The starting design is a 122-residue nanobody that sits against a largely helical face of the Ureaplasma transcription antitermination protein NusB.

Target sequence: MKQVLSQRQKRIKLFQFIYSYIMYKVDHQRALDRAVEMFSEGLDWLPAAEYYLENQKTLVTEIQPYLKDGWIWERLPYAEQALMLAILSESKTLKTPKSIIINEAVEIIKDFCDLKSYKYINSVLDAILK

Starting nanobody: QVQLQESGGGSVQAGGSLTLSCAASGYTSSIKLMGWFRQAPGKENEGVAAIRISDGFTTYADSVKGRFTISRDNAKDTVYLRMNSLKPEDTAIYYCASYAINRSRGRLYTYWGQGTQVTVSS

Co-folded model of the target and the binder:
Amino acid sequence: MKQVLSQRQKRIKLFQFIYSYIMYKVDHQRALDRAVEMFSEGLDWLPAAEYYLENQKTLVTEIQPYLKDGWIWERLPYAEQALMLAILSESKTLKTPKSIIINEAVEIIKDFCDLKSYKYINSVLDAILK
Amino acid sequence: QVQLQESGGGSVQAGGSLTLSCAASGYTSSIKLMGWFRQAPGKENEGVAAIRISDGFTTYADSVKGRFTISRDNAKDTVYLRMNSLKPEDTAIYYCASYAINRSRGRLYTYWGQGTQVTVSS
């Protein structure tokens, strides 16, 4: 059996879980099963996945005021949606310090998002996180 | 709705063995994953081992790989952590956790035991 995953690896796993859920319109009951399967490695992060599934509408409501005027959440690229939802879900469950979260969000942006979105996403996250 | 009762903790000399048990009761048919965590003084909680109920898939922390074995009694709602070749650094409070899906509520719940002390002296 391999090592316990790093926090960065688990954060990316949460991002991927949420991205797949949004992109493929995964049925909620199947998403619960997938959360258990996916986080059988990285158990300390399973609560963040559960929090997302239970609170996704609330999380969007918390983000919406910080989007640029006239922007609609549903029109944002799915990778950007998943990133913000993953970061906020981590913040609500794991209490990761804000400076660490923002630093780690940059790494996900580099790998999975349009790099031109960096300053915008960072601004939204800075405003939402404690 | 799920209760977890741990047993088997205690003190042993380095190189010794212990087996921890975690008996689940209540709505145990909802349990999908069970595992063990540990917390040493001044350290963060560490995932040690887990077993997925559906297929018996097991995972282990690198620090315990080859020394610890998680297993499940098919006839009972009980998981075991067999700990061999114990080291002083294995000294910690060991917690059992279960992860259950309640289909009618559409939710995942985490349940914890109270913990059992394992002390390994040199």

Numbering is sequential along each chain and follows no antibody scheme. All structures and effects on binding are computed from predictions of the interface, not measured.

Binder residues Leu33, Phe37, Ala50, Tyr99, Ile101 and Leu108 cover a hydrophobic patch formed by target Leu32, Val36, Leu43 and Leu46. Polar contacts surround it: CDR2 hydrogen-bonds to target Glu37 and Ser40, while CDR3 reaches target His28, Gln29, Asp33, Glu50 and Glu54. Each new design is made from, and compared with, the best so far, called the working design.

## Design 1: R52N

The CDR2 mutation R52N is expected to reduce affinity sharply. Arg52 hydrogen-bonds to target Ser40 and the backbone of Glu37, whereas the mutant cannot be placed reliably. Asparagine can also donate hydrogen bonds but may be too short to reach these partners. The starting nanobody remains the working design.

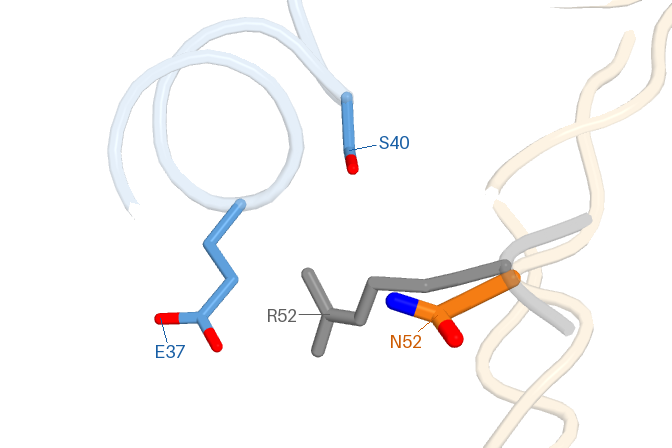
R52N is overlaid on the earlier pose, with the old side chain gray, the new one orange, and target Glu37 and Ser40 blue. Each close-up shows one of several predicted models, with close polar atoms joined by dashes; the text counts only contacts that most of the models share.

## Design 2: R103N

In CDR3, R103N is expected to reduce affinity greatly and is dropped. Arg103 forms a salt bridge with target Asp33 and hydrogen bonds with Gln29. No dependable pose emerges for the mutant, but a short, neutral amide cannot replace the charge pairing, which may explain the loss.

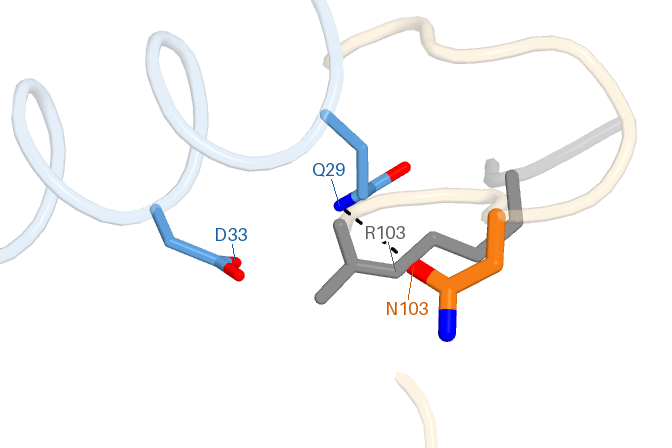
R103N is shown with target Gln29 and Asp33.

## Design 3: R52Y and R107V

Combining R52Y with the CDR3 mutation R107V is expected to reduce affinity substantially. Besides replacing Arg52, this removes the charge through which Arg107 pairs with target Glu50 and Glu54. The resulting complex is uncertain and either mutation could be responsible, so neither is kept.

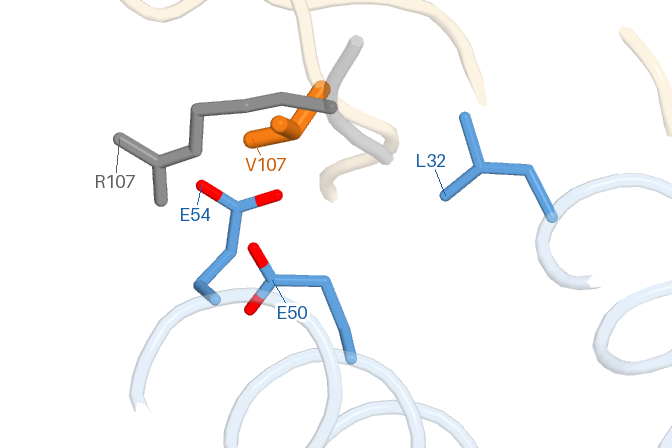
R107V is overlaid on the earlier pose beside target Leu32, Glu50 and Glu54.

## Design 4: Y99I and L108V

A large reduction in affinity is expected from Y99I with L108V, both in CDR3. Tyr99 rests against target Leu43 and Leu46, and Leu108 against target Leu46 and Glu50. The smaller, β-branched replacements remain hydrophobic, and without a trustworthy pose the contacts do not explain the loss. The working design is unchanged.

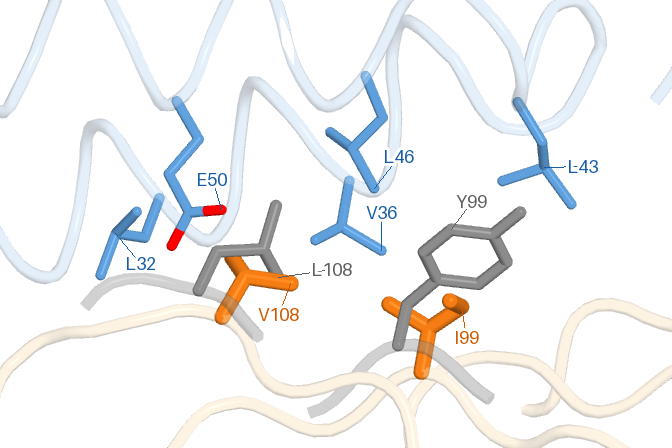
Y99I and L108V appear with target Leu32, Val36, Leu43, Leu46 and Glu50.

## Design 5: Y99F and L108I

At the same positions, Y99F with L108I is expected to enhance affinity. Phe99 keeps the contacts with target Leu43 and Leu46, suggesting that the tyrosine hydroxyl is dispensable. Ile108 still meets target Glu50 but trades Leu46 for Leu32, so its branching may suit the patch better. The effects cannot be separated, and both mutations enter the working design.

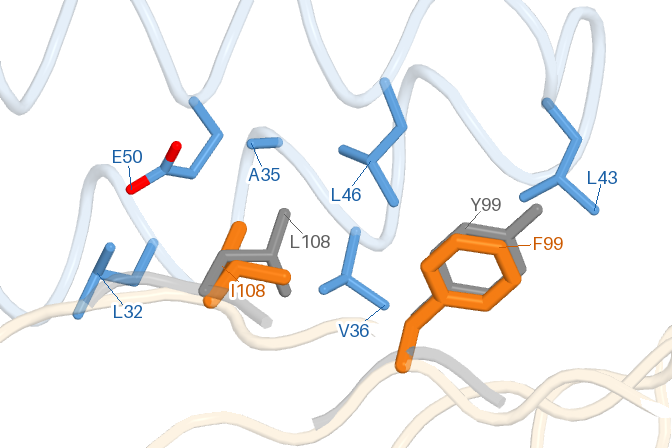
Y99F and L108I are drawn among target Leu32, Val36, Leu43, Leu46 and Glu50.

## Design 6: A50Y, R52K and F99A

Together, A50Y and R52K in CDR2 and F99A in CDR3 are expected to enhance affinity greatly. Where Ala50 only grazes target Ser40 and Leu43, Tyr50 lies against target Val4, Glu41, Gly42 and Leu43. Lys52 preserves the salt bridge to target Glu37 that Arg52 makes in design 5, and touches Ser40 without the hydrogen bond. Ala99 gives up target Leu43 and scarcely reaches Leu46.

Elsewhere, binder Arg107 gains packing against target Glu50, and the Ile108 backbone gains a hydrogen bond to it. Binder Thr59 loses its hydrogen bond to target Ser40, and Arg103 its packing against target Gln29. The ring at position 50 plausibly takes over coverage of target Leu43 from the ring at 99, though no mutation is tested alone. All three are carried forward.

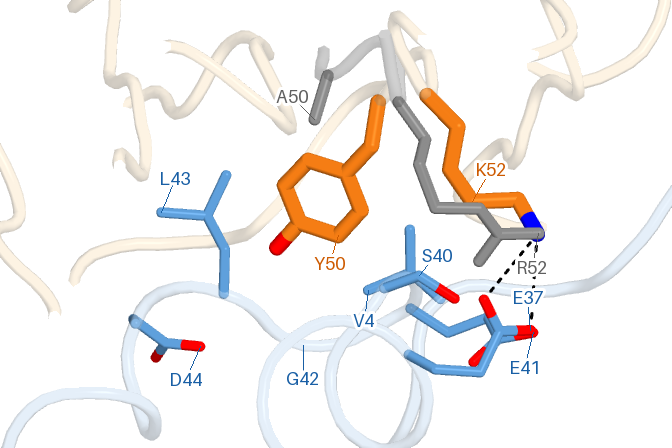
A50Y and R52K are shown with target Val4, Glu37, Ser40, Glu41, Gly42 and Leu43.

## Design 7: M34L and I108Y

Pairing M34L in CDR1 with I108Y is expected to reduce affinity severely. Met34 only skims target Leu43, while Ile108 now nestles among target Leu32, Val36, Leu46 and Glu50. Tyrosine may be too bulky for that space, although the mutant's placement is unresolved and M34L could contribute. Design 6 remains the working design.

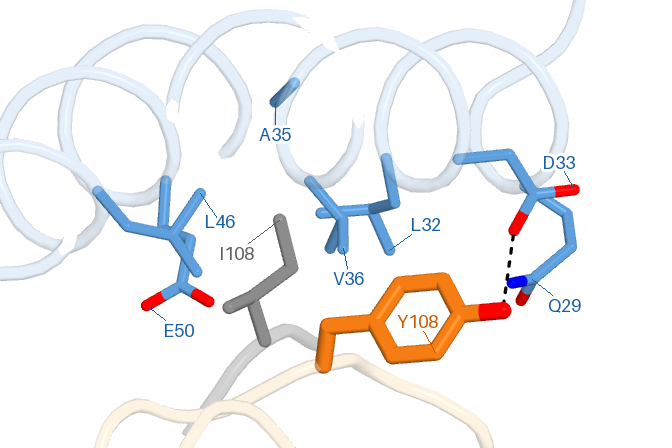
I108Y is drawn among target Leu32, Val36, Leu46 and Glu50.

## Design 8: G106E

On its own, G106E in CDR3 is expected to reduce affinity strongly. Glu106 retains glycine's backbone hydrogen bond to target His28. However, binder Arg103 loses its hydrogen bonds to target Gln29, which instead bonds to the backbone of binder Arg105. Adding a side chain here may therefore disturb the neighboring stretch of loop. Gly106 stays.

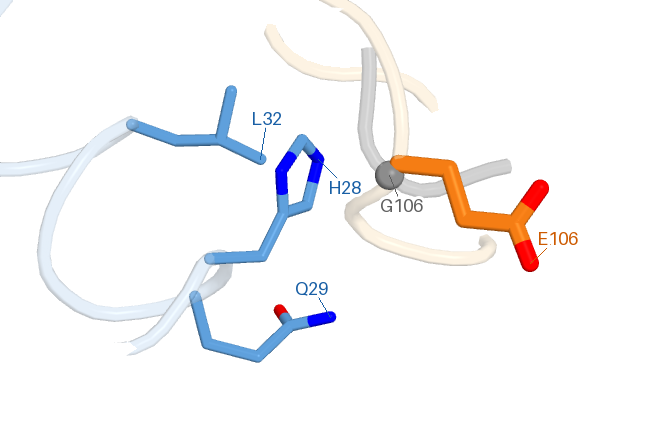
G106E appears beside target His28, Gln29 and Leu32.

## Design 9: K52R, G106D and I108L

The set K52R, G106D and I108L is expected to reduce affinity considerably and is not adopted. Arg52 hydrogen-bonds to target Ser40 but lacks the Glu37 salt bridge, and Leu108 loses target Leu32, Val36 and the hydrogen bond to Glu50. Asp106 still bonds to target His28, yet binder Arg103 again sheds hydrogen bonds to target Gln29. Any of these losses could matter.

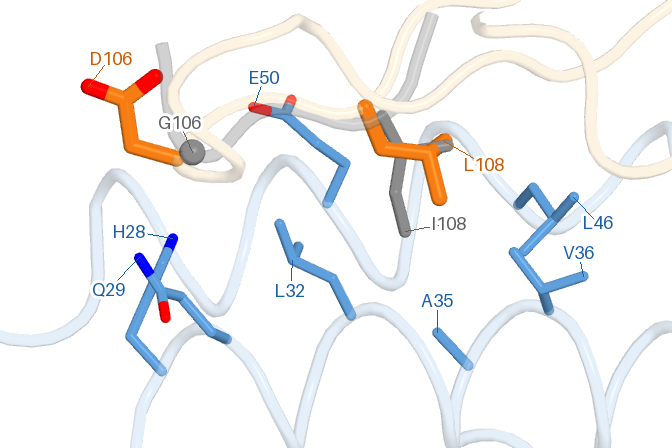
G106D and I108L are shown with target His28, Gln29, Leu32, Val36, Leu46 and Glu50.

## Design 10: Y50A, A99Y and I108L

Restoring starting residues through Y50A, A99Y and I108L is expected to reduce affinity steeply. This removes the Tyr50 ring that spans target Val4 to Leu43, along with the isoleucine that meets target Leu32 and Val36. No convincing pose results, so Tyr99 apparently does not compensate. The working design stands.

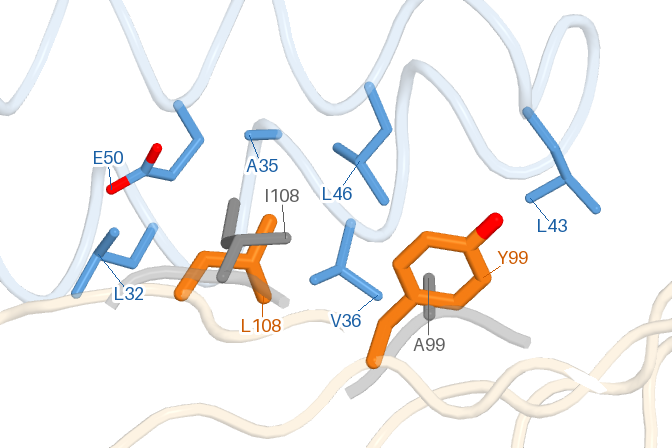
A99Y and I108L appear with target Leu32, Val36, Leu43, Leu46 and Glu50.

## Design 11: I101Y

Affinity is expected to be much reduced by the CDR3 mutation I101Y. Ile101 lies against target Leu32 and Val36, a helical turn apart. A compact aliphatic group probably fits there better than a long phenolic one, although the mutant's position is unclear. Ile101 is retained.

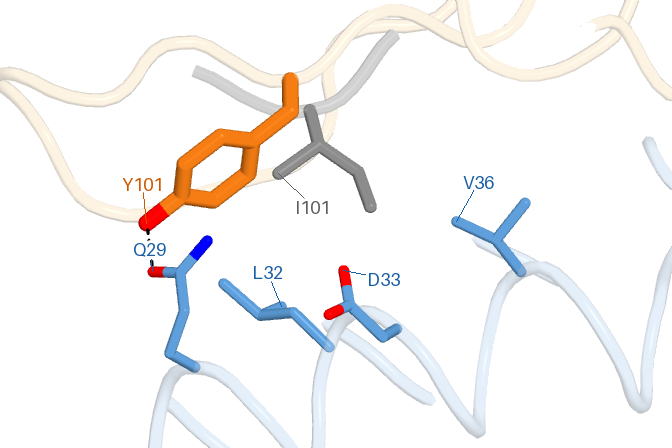
I101Y is drawn with target Gln29, Leu32, Asp33 and Val36.

## Design 12: Y50L, K52G and F57L

Within CDR2, Y50L, K52G and F57L are jointly expected to reduce affinity sharply. They remove the Tyr50 ring, the Lys52 charge that pairs with target Glu37, and the Phe57 ring beside target Lys2. Glycine may also loosen the loop. With no reliable complex the loss cannot be apportioned, and the set is discarded.

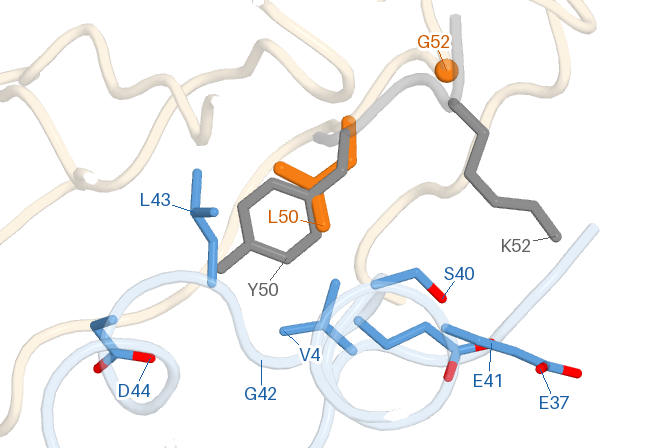
Y50L and K52G are shown beside target Val4, Glu37, Ser40, Glu41 and Leu43.

## Design 13: K32R, L33Y and G106N

A large reduction in affinity is expected when K32R and L33Y in CDR1 accompany G106N. Lys32 makes only glancing contact with target Val36, whereas Leu33 sits against target Ser40 and Leu43. Tyr33 might crowd that surface and Asn106 might distort CDR3, but the pose is too uncertain to tell. None is carried forward.

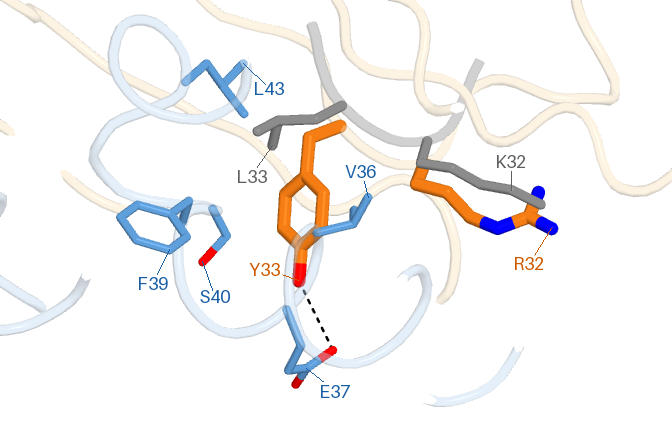
K32R and L33Y appear with target Val36, Glu37, Phe39, Ser40 and Leu43.

## Design 14: L33H

The single mutation L33H is expected to reduce affinity greatly. It puts a polar ring where leucine meets target Ser40 and Leu43, and the nanobody no longer finds a well-defined position. This suggests that the site prefers an aliphatic side chain. Leu33 stays.

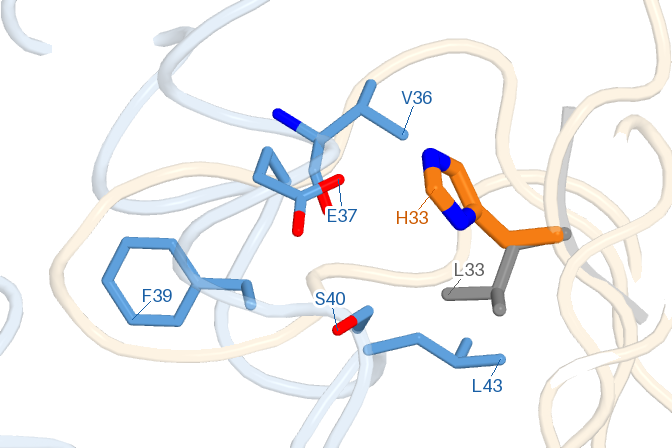
L33H is overlaid on the earlier pose near target Val36, Ser40 and Leu43.

## Design 15: Y50A, K52R and G106N

Introducing Y50A, K52R and G106N is expected to reduce affinity substantially. Alanine cannot span the surface that Tyr50 covers, and with Ala99 present, neither position offers target Leu43 a ring. That is one possible cause, but the binding mode is unresolved and the other mutations may contribute. The set is rejected.

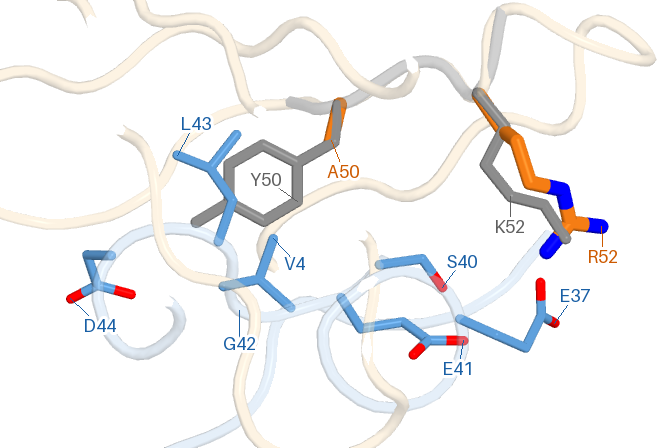
Y50A and K52R are overlaid on the earlier pose with target Val4, Glu37, Ser40, Glu41 and Leu43.

## Design 16: K52N and G106I

With K52N and G106I, affinity is expected to be severely reduced. Asn52 lacks the charge to pair with target Glu37, and Ile106 would restrict the backbone where glycine bonds to target His28. Both explanations are inferences, as no credible pose is obtained. Design 6 is still the working design.

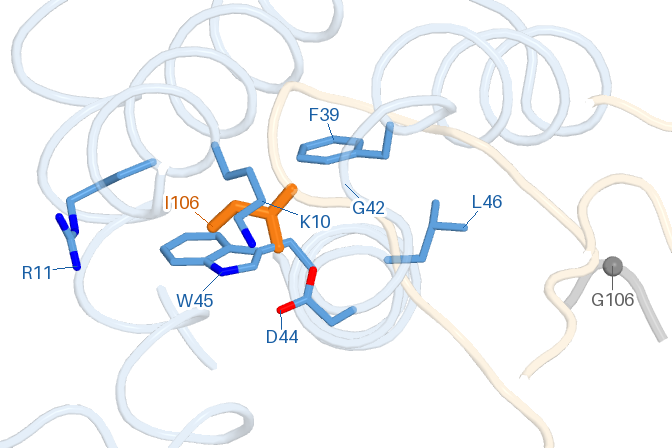
G106I is overlaid on the earlier pose, with target Lys10, Arg11, Phe39, Gly42, Asp44, Trp45 and Leu46 drawn.

## Design 17: F57V

The CDR2 mutation F57V is expected to enhance affinity. Val57 contacts target Lys2 as phenylalanine does, and neighboring binder Thr58 gains a backbone-to-backbone hydrogen bond with that lysine. Valine favors extended backbones and, being smaller, may let the target's N-terminus lie closer alongside. This becomes the working design.

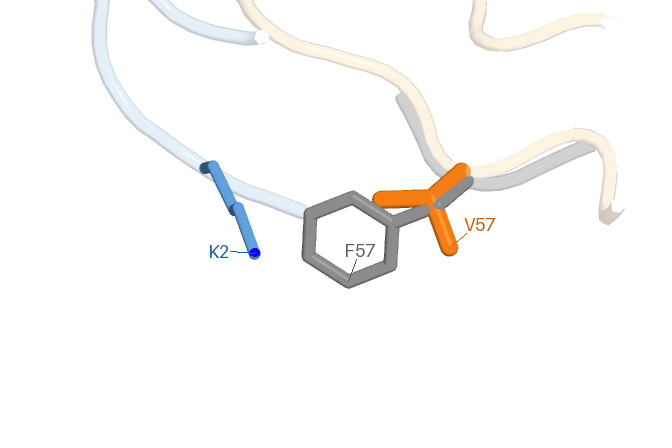
F57V is shown beside target Lys2.

## Design 18: R107Y and I108V

The adjacent mutations R107Y and I108V are expected to reduce affinity strongly. Tyrosine cannot reproduce the Arg107 salt bridges to target Glu50 and Glu54, and valine may underfill the space that Ile108 occupies among target Leu32, Val36 and Leu46. The complex is poorly defined, leaving their shares unknown, and neither is kept.

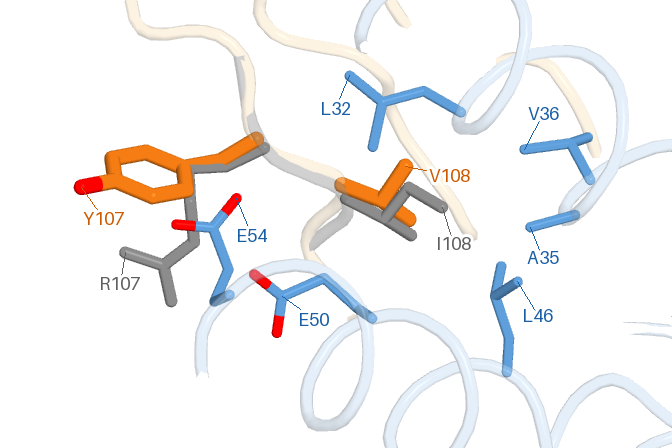
R107Y and I108V appear with target Leu32, Val36, Leu46, Glu50 and Glu54.

## The resulting interface

Design 17 is the best overall. It carries A50Y, R52K, F57V, Y99A and L108I, which together are expected to enhance affinity greatly over the start, and its interface is predicted with confidence.

Final nanobody: QVQLQESGGGSVQAGGSLTLSCAASGYTSSIKLMGWFRQAPGKENEGVAYIKISDGVTTYADSVKGRFTISRDNAKDTVYLRMNSLKPEDTAIYYCASAAINRSRGRIYTYWGQGTQVTVSS

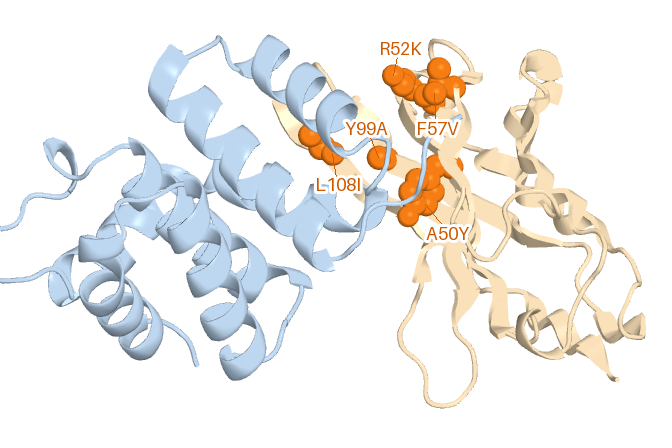
The whole final complex is shown with the target pale blue, the binder pale orange, and side chains that differ from the start as orange spheres.

The interface now extends along the target's N-terminus. Binder Thr58 and framework Tyr60 pair backbone to backbone with target Lys2, and Tyr60 also with target Val4. Framework Ala61, Asp62 and Lys65 contact target Val4, Gln3 and Met1, respectively. One possible liability is the like charge of binder Lys52 near target Lys2.

The predictions favor a binder that covers the target's hydrophobic patch with aliphatic side chains: Leu33, Ile101 and Ile108. They favor tyrosine at 50 alongside lysine at 52 and alanine at 99, and a compact valine at 57 beside the target's N-terminus. Around the patch, they favor long, positive side chains facing acidic ones: Lys52 at target Glu37, Arg103 at target Asp33, and Arg107 at target Glu50 and Glu54. The evidence for positions 50, 99, 107 and 108 comes only from combined mutations. The predictions disfavor shortening and neutralizing those basic residues, placing rings at binder positions 33, 101 or 108, and replacing Gly106.